The surface covered by the binder is a largely helical face of a bacterial HEPN domain-containing protein, mixing aromatic and aliphatic side chains with charges of both signs. The binder is a nanobody of 114 residues, numbered sequentially rather than by an antibody scheme. All structures and binding outcomes here are computed, and none has been measured.

Target sequence: MIKPDNLLSTAKEFSLDENEVILRESIKLSYYYVYHTVYLLLNEKNINCNDQKMGSHEQLIGRVKSINDKEGRKLGDILRRLRNRRVNACYSLDKNNFTKQLASQHILECEKYIERFSNLIK

Starting nanobody: QVQLVETGGGLVQPGGSLRLSCTASGFTSSTDSATWYRQAPGKQRELVAVIRFDRNSTNYTDSVRGRFTISRDNTKNMVYLQMNSLKPEDTAVYYCNVGANISWGQGTQVTVSS

Structure prediction before any mutation:
Amino acid sequence: MIKPDNLLSTAKEFSLDENEVILRESIKLSYYYVYHTVYLLLNEKNINCNDQKMGSHEQLIGRVKSINDKEGRKLGDILRRLRNRRVNACYSLDKNNFTKQLASQHILECEKYIERFSNLIK
Amino acid sequence: QVQLVETGGGLVQPGGSLRLSCTASGFTSSTDSATWYRQAPGKQRELVAVIRFDRNSTNYTDSVRGRFTISRDNTKNMVYLQMNSLKPEDTAVYYCNVGANISWGQGTQVTVSS
């Protein structure tokens, strides 16, 4: 199993690179840090709705939105936005705007997300 | 971690074809994409093709669009790159990566030379 802290530390290392491919990988890995951390915490608290055949990312967003009506919905929408940024980094091959600044900002957003999510499920 | 093995490279004349394979052990339920990259001598690694599993959709860089096709076999955890109409500028070591994997494979050498 991938350890989320290894994903985050690698994403931070990659965010310092000059190569656009490595910067795209930084954005991908920092999103997966969020994905796996949220997945593990939801399972630990038995917050589970995995009986549908949705893709794993959409299932995770739905699980987050089901916790608390207000904060859960907000964090679910933010998770979708973080996922969409990762989707662009992975699939938008003709874009060239993946910079060190974008990668480092995305990492900060991912770290802030986990802090906020952790407070939600305490 | 996923172990990645790229195979199928070789020496081919311009206009020829090759099919690259990527095998990966330890796919997880979060594995939702695969990407082929290449690195020519003295150049930085660049993106070539990507496949998104949940929508079964693909994308390519302009230099290979129409000539290369990325695909996968769900039952065997295999990803492929079919390369047609090969040109000398396609000469490179080709790498794959899947999902959240952080380690690179050894790659497979493709050489297009008349």
């Amino acid at each position: 199993m991938i350890k989320p802290d290894n994903l985050l530390s690698t994403a931070k290392e990659f965010s310092l690179d000059e190569n656009e491919v490595i910067l795209r990988e930084s954005i991908k890995l920092s999103y997966y840090y969020v994905y796996h951390t949220v997945y593990l915490l939801l399972n630990e608290k038995n917050i589970n709705c995995n009986d549908q055949k949705m893709g794993s990312h959409e299932q995770l967003i739905g699980r987050v939105k089901s916790i608390n009506d207000k904060e859960g919905r907000k964090l679910g929408d933010i998770l979708r936005r973080l996922r969409n940024r990762r989707v662009n980094a992975c699939y938008s091959l003709d874009k060239n705007n993946f910079t060190k600044q974008l990668a480092s900002q995305h990492i900060l957003e991912c770290e802030k997300y986990i802090e906020r999510f952790s407070n939600l499920i305490k | 971690q996923v172990q990645l093995v790229e195979t199928g490279g070789g020496l081919v004349q311009p206009g020829g074809s090759l099919r690259l394979s990527c095998t990966a052990s330890g796919f997880t339920s979060s594995t939702d994409s695969a990407t082929w990259y290449r690195q020519a001598p003295g150049k930085q690694r660049e993106l070539v093709a990507v496949i998104r599993f949940d929508r079964n959709s693909t994308n390519y860089t302009d230099s290979v669009r129409g000539r290369f096709t990325i695909s996968r076999d769900n039952t065997k955890n295999m990803v492929y790159l079919q390369m047609n109409s090969l040109k000398p500028e396609d000469t490179a070591v080709y790498y794959c990566n899947v999902g959240a994997n952080i380690s690179w494979g050894q790659g497979t050498q493709v050489t297009v030379s008349s």

Initially, the binder's CDR1 lies against target Tyr32, Tyr35, His57 and Arg86, while CDR2 meets target Arg83, Tyr91 and Leu93. CDR3 reaches target Thr10, Lys28 and Leu29, and the framework contacts target Val21 and Glu25. Each variant is compared with the parent sequence, the best design up to that point.

## Position 99

For glycine 99 to threonine, in CDR3, predicted binding is essentially steady. The glycine backbone hydrogen-bonds to target Lys28, whereas the threonine packs against target Tyr32. Binder Asp54 also loses its salt bridge to target Arg83. The new packing may offset the lost polar contacts, and the parent sequence stands.

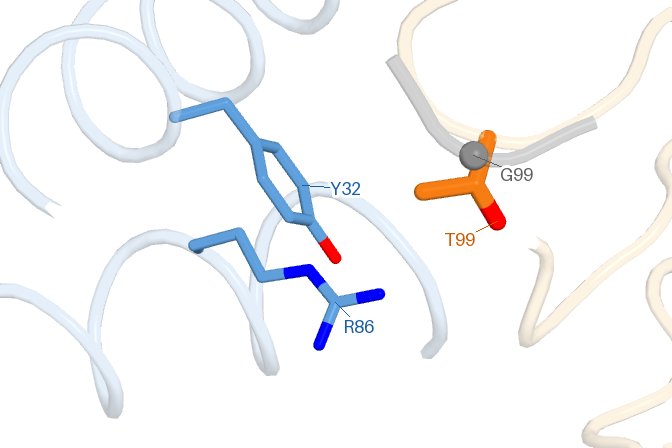
Glycine 99 to threonine near target Tyr32 and Arg86, with the old residue in gray, the new one in orange and target residues in blue. These views use one predicted model apiece and draw its polar contacts as dashes; the text goes by what most predictions agree on, which may be fewer bonds.

## Position 52

The arginine 52 to leucine variant is predicted to bind better than the parent sequence. Both CDR2 side chains pack on target Tyr91, but the arginine also holds a positive charge close to target Arg83. Leucine probably helps by keeping the packing while removing that repulsion. Binder Ser30, Val50 and Ser57 gain contacts with target His57, Cys90 and Tyr91, respectively, although binder Ser33 leaves Tyr91. Leu52 is carried forward.

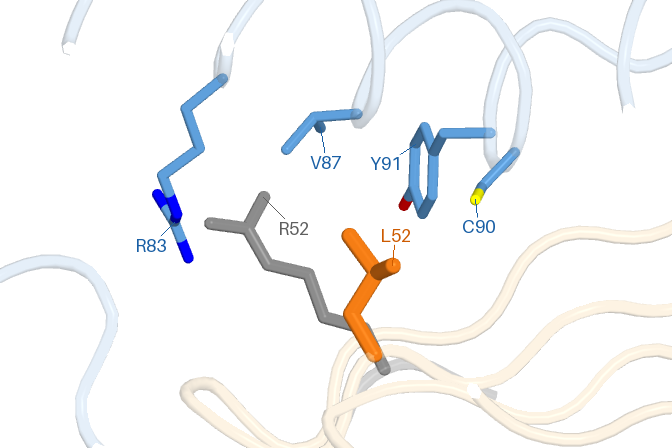
Arginine 52 to leucine, with target Arg83, Val87, Cys90 and Tyr91.

## Positions 32 and 59

Under aspartate 32 to serine and asparagine 59 to glutamine, predicted affinity falls sharply. In the parent sequence, Asp32 of CDR1 hydrogen-bonds to target Tyr32 and His57 and forms a salt bridge with target Arg86. Asn59 of CDR2 packs on target Tyr91 and bonds to its backbone. The variant cannot be placed reliably on the target, so its contacts are unknown, and neither mutation can be blamed alone. Both are dropped.

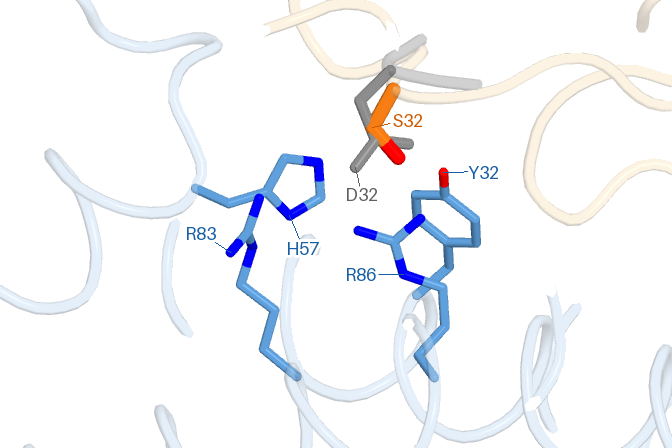
Aspartate 32 to serine, with the variant laid onto the earlier design's pose beside target Tyr32, His57, Arg83 and Arg86.

## Positions 28 and 102

For threonine 28 to aspartate with isoleucine 102 to proline, predicted binding is higher. In CDR1, Thr28 has no consistent target contact, and the aspartate only grazes target His36. In CDR3, proline retains the isoleucine's packing on target Thr10 and Leu29 and adds target Leu7. Its compact ring may suit this mostly nonpolar patch and stiffen the loop. Binder Ser33 also gains a hydrogen bond to target Arg86. The credit cannot be divided, and both mutations enter the parent sequence.

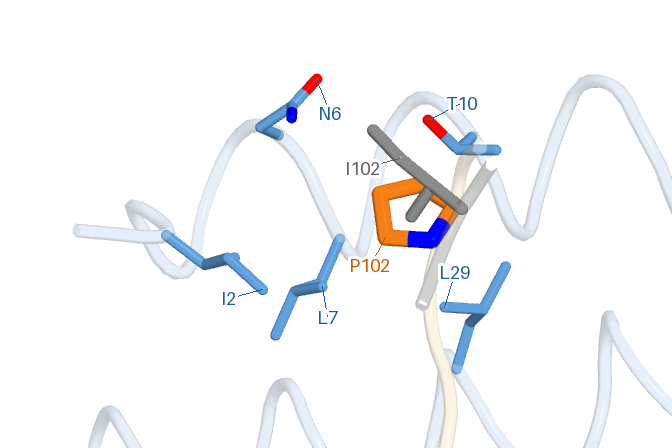
Isoleucine 102 to proline, with target Ile2, Asn6, Leu7, Thr10 and Leu29.

## Positions 32 and 101

Two mutations are made, aspartate 32 to phenylalanine and asparagine 101 to isoleucine, and the predicted outcome is a steep decline. Binder Asp32 by now pairs with both Arg83 and Arg86 of the target, while Asn101 of CDR3 only brushes target Leu29. No trustworthy bound structure emerges for the variant. A bulky nonpolar ring in so polar a site is the likelier cause, though the isoleucine is not tested separately. Neither is kept.

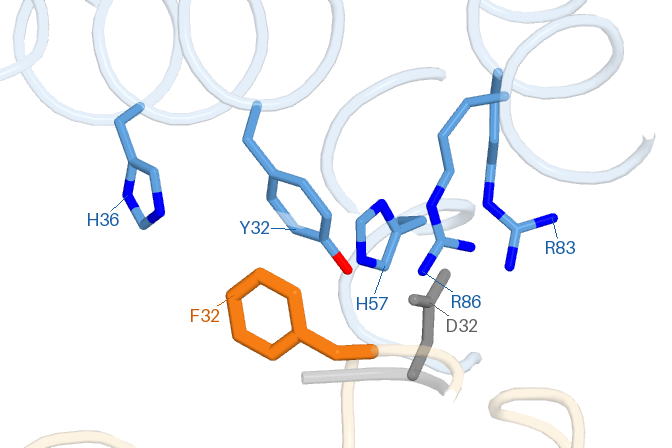
Aspartate 32 to phenylalanine, with the variant superimposed on the earlier design's pose near target Tyr32, His36, His57, Arg83 and Arg86.

## Positions 32 and 57

The variant combining aspartate 32 to asparagine with serine 57 to lysine is expected to bind far worse. Asparagine preserves the hydrogen bonds to target Tyr32 and His57 and forms one with target Arg86, but both salt bridges disappear. In CDR2, lysine packs on target Tyr91 as serine does, and binder Gln44 loses contact with target Asn19. Removing a negative charge and adding a positive one may together be costly near the target's arginines. The pair is discarded.

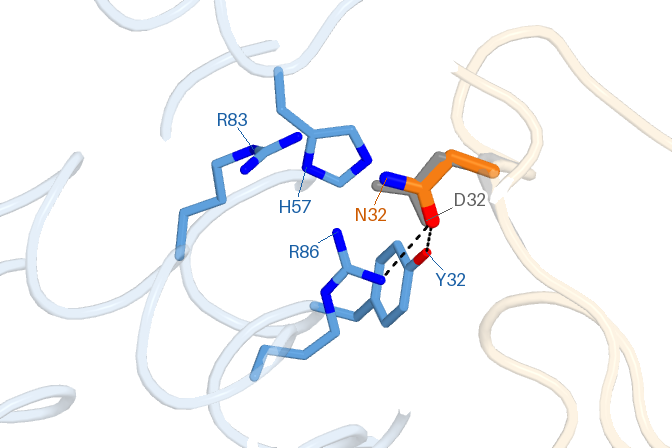
Aspartate 32 to asparagine, with target Tyr32, His57, Arg83 and Arg86.

## Position 30

Serine 30 to aspartate gives a worse predicted binder than the parent sequence. This CDR1 position still packs on target Tyr35 and keeps its backbone bond to target His57, but trades a backbone bond to target Tyr32 for a hydrogen bond to target His36. That exchange does not clearly explain the decline, although partly burying a charge could contribute. Ser30 stays.

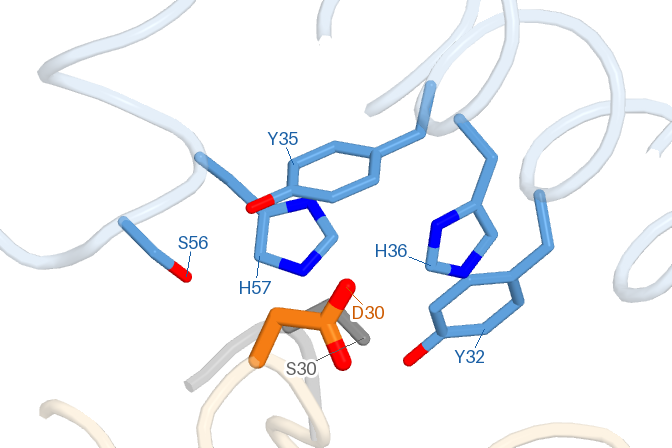
Serine 30 to aspartate, with target Tyr32, Tyr35, His36, Ser56 and His57.

## Positions 32 and 58

Under aspartate 32 to serine and threonine 58 to glutamate, predicted affinity scarcely moves. Serine hydrogen-bonds to target Tyr32 and Arg86, giving up the salt bridges and the contact with target His57. In CDR2, glutamate keeps the threonine's backbone bond to target Tyr91. Binder Leu47 and Val50 gain packing on target Leu93, while binder Arg55 approaches the like-charged target Arg83 and binder Ser33 loses its bond to Arg86.

Asp32 is thus replaceable in at least one context, perhaps because Glu58 restores the net charge or the extra packing compensates. The parent sequence is retained.

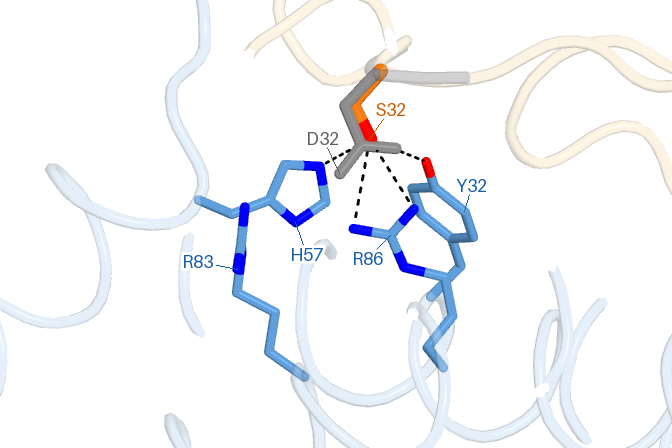
Aspartate 32 to serine, with target Tyr32, His57, Arg83 and Arg86.

## Position 52 again

For leucine 52 to lysine, predicted binding is much lower. Lysine still packs on target Tyr91, but binder Asp32, Ser33 and Asn97 lose polar contacts with target Arg83, Arg86 and Glu25, respectively. New contacts from binder Leu47 and Gly99 apparently fail to compensate. Since arginine also fares worse than leucine, positive charge seems unwelcome here, plausibly because of the nearby target arginines. Leu52 remains.

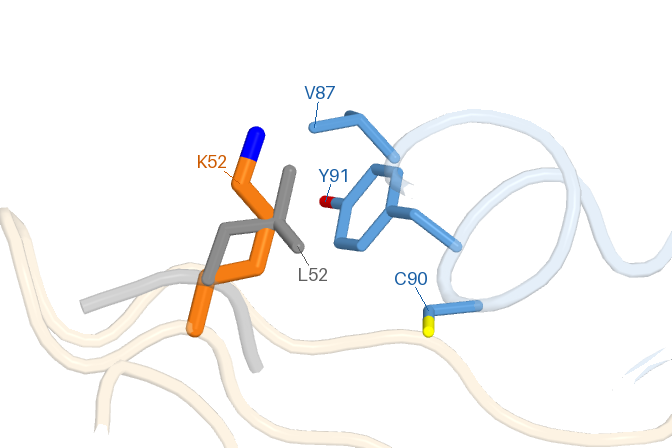
Leucine 52 to lysine, with target Val87, Cys90 and Tyr91.

## Position 97

A mutation is made at the base of CDR3, asparagine 97 to arginine, and the predicted outcome is an improvement. Asparagine hydrogen-bonds to target Glu25, whereas the longer arginine packs against that glutamate and forms a salt bridge with it. This charge pairing probably outweighs the loss of binder Ser33's hydrogen bond to target Arg86. Arg97 joins the parent sequence.

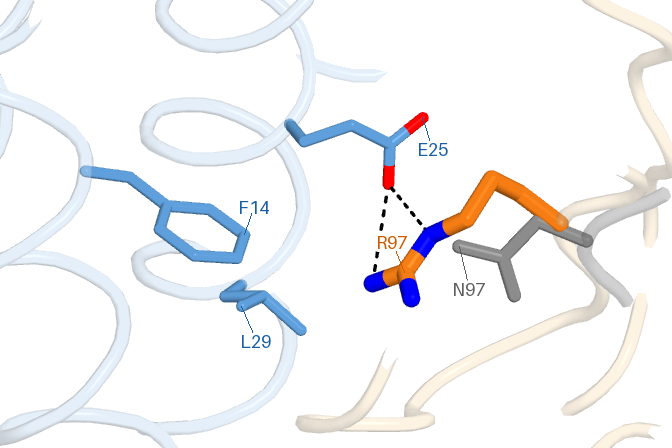
Asparagine 97 to arginine, with target Phe14, Glu25 and Leu29.

## Positions 57 and 100

The variant with serine 57 to alanine and alanine 100 to leucine is predicted to bind far worse. Binder position 57 packs on target Tyr91 either way. In CDR3, Ala100 rests on target Leu7 and Tyr32, while leucine keeps Tyr32 but exchanges Leu7 for target Ile2 and His36. Binder Ser30 gains packing on target Tyr32. The leucine may be too large for the alanine's niche, though a cost from losing the serine hydroxyl cannot be excluded. Both mutations are dropped.

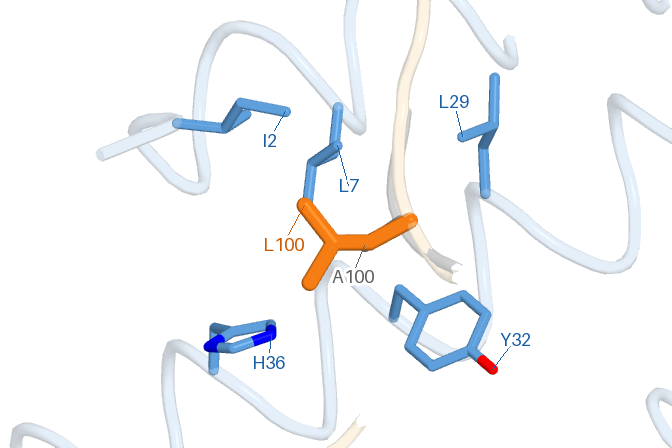
Alanine 100 to leucine, with target Ile2, Leu7, Leu29, Tyr32 and His36.

## Positions 100 and 102

Alanine 100 to tryptophan with proline 102 to phenylalanine yields a much weaker predicted binder. Both aromatic rings keep the old contacts and add more, tryptophan reaching target Ile2 and Leu29, and phenylalanine target Asn6. However, binder Thr35 and Tyr37 lose their hydrogen bonds to target Lys28, Tyr37 stops packing on target Glu25, and binder Arg97 comes near the like-charged Lys28. The combined bulk in CDR3 appears to disturb the neighbouring polar network, and neither mutation is kept.

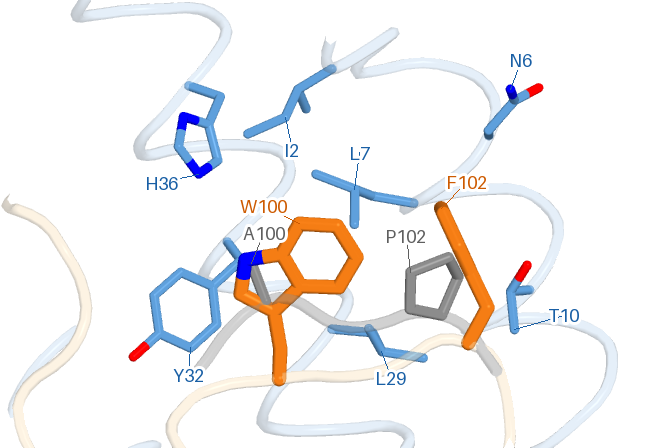
Alanine 100 to tryptophan and proline 102 to phenylalanine, with target Ile2, Asn6, Leu7, Thr10, Leu29, Tyr32 and His36.

## Position 35

Under threonine 35 to valine, in CDR1, predicted affinity stays about level. Valine has a similar shape but no hydroxyl, so the hydrogen bond to target Lys28 gives way to marginal contact with Lys28 and Cys90. Binder Tyr37 loses its bond to the same lysine, suggesting that these bonds contribute little in themselves. The parent sequence keeps Thr35.

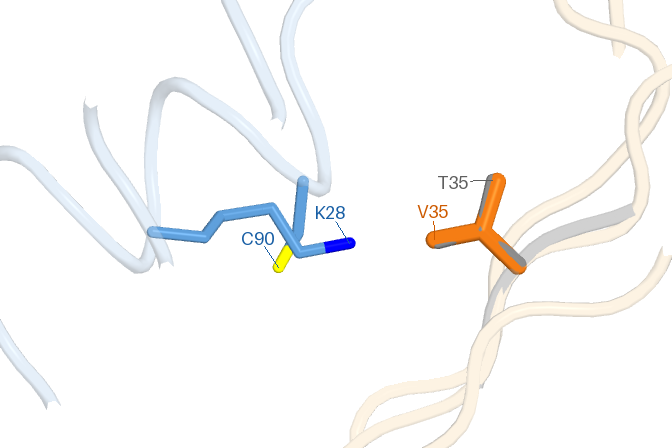
Threonine 35 to valine, with target Lys28 and Cys90.

## Position 57

For serine 57 to asparagine, predicted binding is much the same. Both residues pack on target Tyr91, and no other contact changes. This CDR2 position seems to accept either small, neutral polar side chain, and the serine stays.

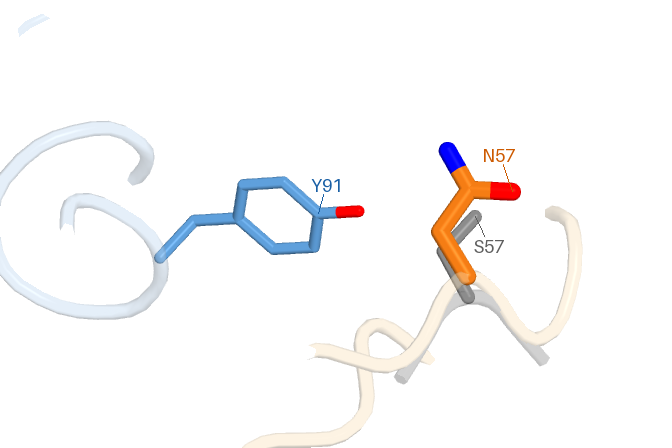
Serine 57 to asparagine, with target Tyr91.

## Position 99 again

The mutation is glycine 99 to arginine, and the predicted outcome is a large decline. The glycine lightly touches target Tyr32, the arginine only skims target Ile2, and binder Leu47 gains packing on target Arg24. These contacts do not account for the loss. Since threonine was tolerated in an earlier parent sequence, arginine's length or charge is a likelier problem than the absence of glycine. Gly99 is retained.

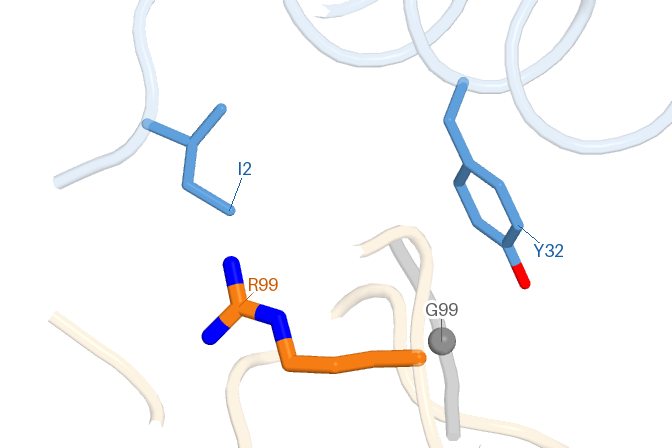
Glycine 99 to arginine, with target Ile2 and Tyr32.

## Position 35 again

The threonine 35 to arginine variant is expected to bind far worse. Arginine forms a salt bridge with target Glu25 and packs on target Lys28 and Cys90, but puts a positive charge beside the lysine to which threonine hydrogen-bonds. Given that valine is tolerated, repulsion or crowding probably matters more than the lost bond, and Glu25 already has a partner in binder Arg97. The mutation is dropped.

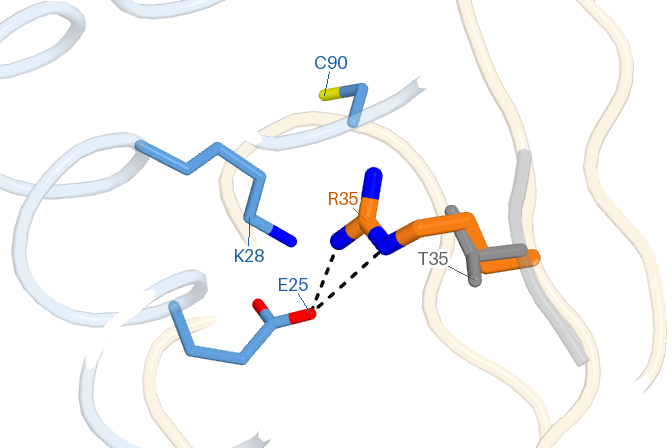
Threonine 35 to arginine, with target Glu25, Lys28 and Cys90.

## The resulting design

The best design carries threonine 28 to aspartate, arginine 52 to leucine, asparagine 97 to arginine and isoleucine 102 to proline. It is predicted to bind far better than the starting nanobody, and its interface is modelled with confidence.

Final nanobody: QVQLVETGGGLVQPGGSLRLSCTASGFDSSTDSATWYRQAPGKQRELVAVILFDRNSTNYTDSVRGRFTISRDNTKNMVYLQMNSLKPEDTAVYYCRVGANPSWGQGTQVTVSS

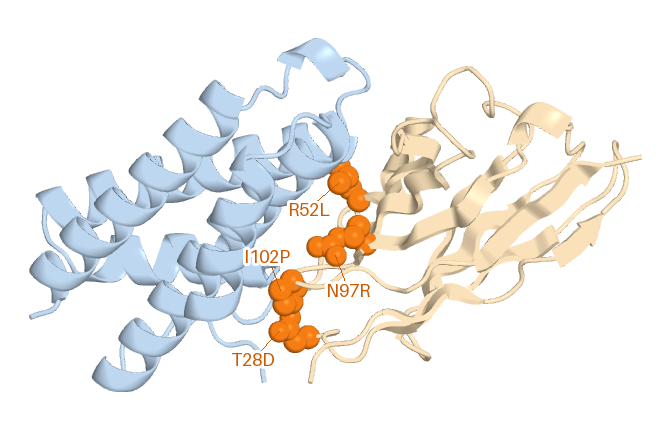
The whole final complex, with the target in pale blue, the binder in pale orange and the side chains that differ from the start as orange spheres.

The predictions favor charge matched to each part of this surface. Target Glu25 is well served by arginine at binder position 97. The site formed by target Tyr32, His57, Arg83 and Arg86 suits aspartate at binder position 32, although serine is tolerated there alongside Glu58. Target Tyr91 supports much of CDR2, where the predictions favor uncharged leucine at 52 and accept serine or asparagine at 57. Binder Asn59 and the backbone at 58 hydrogen-bond to this same target residue, while framework Tyr37 and Trp104 cover target Val21 and Glu25.

Elsewhere, compact binder residues fare best: serine at 30, threonine or valine at 35, glycine or threonine at 99, and alanine at 100 with proline at 102 against target Leu7, Tyr32 and Thr10. The predictions disfavor positive charge at binder position 52, arginine at 35 or 99, and aspartate at 30. Bulk at 100 and 102 also appears best avoided, even when it adds contacts, though that evidence comes only from paired mutations.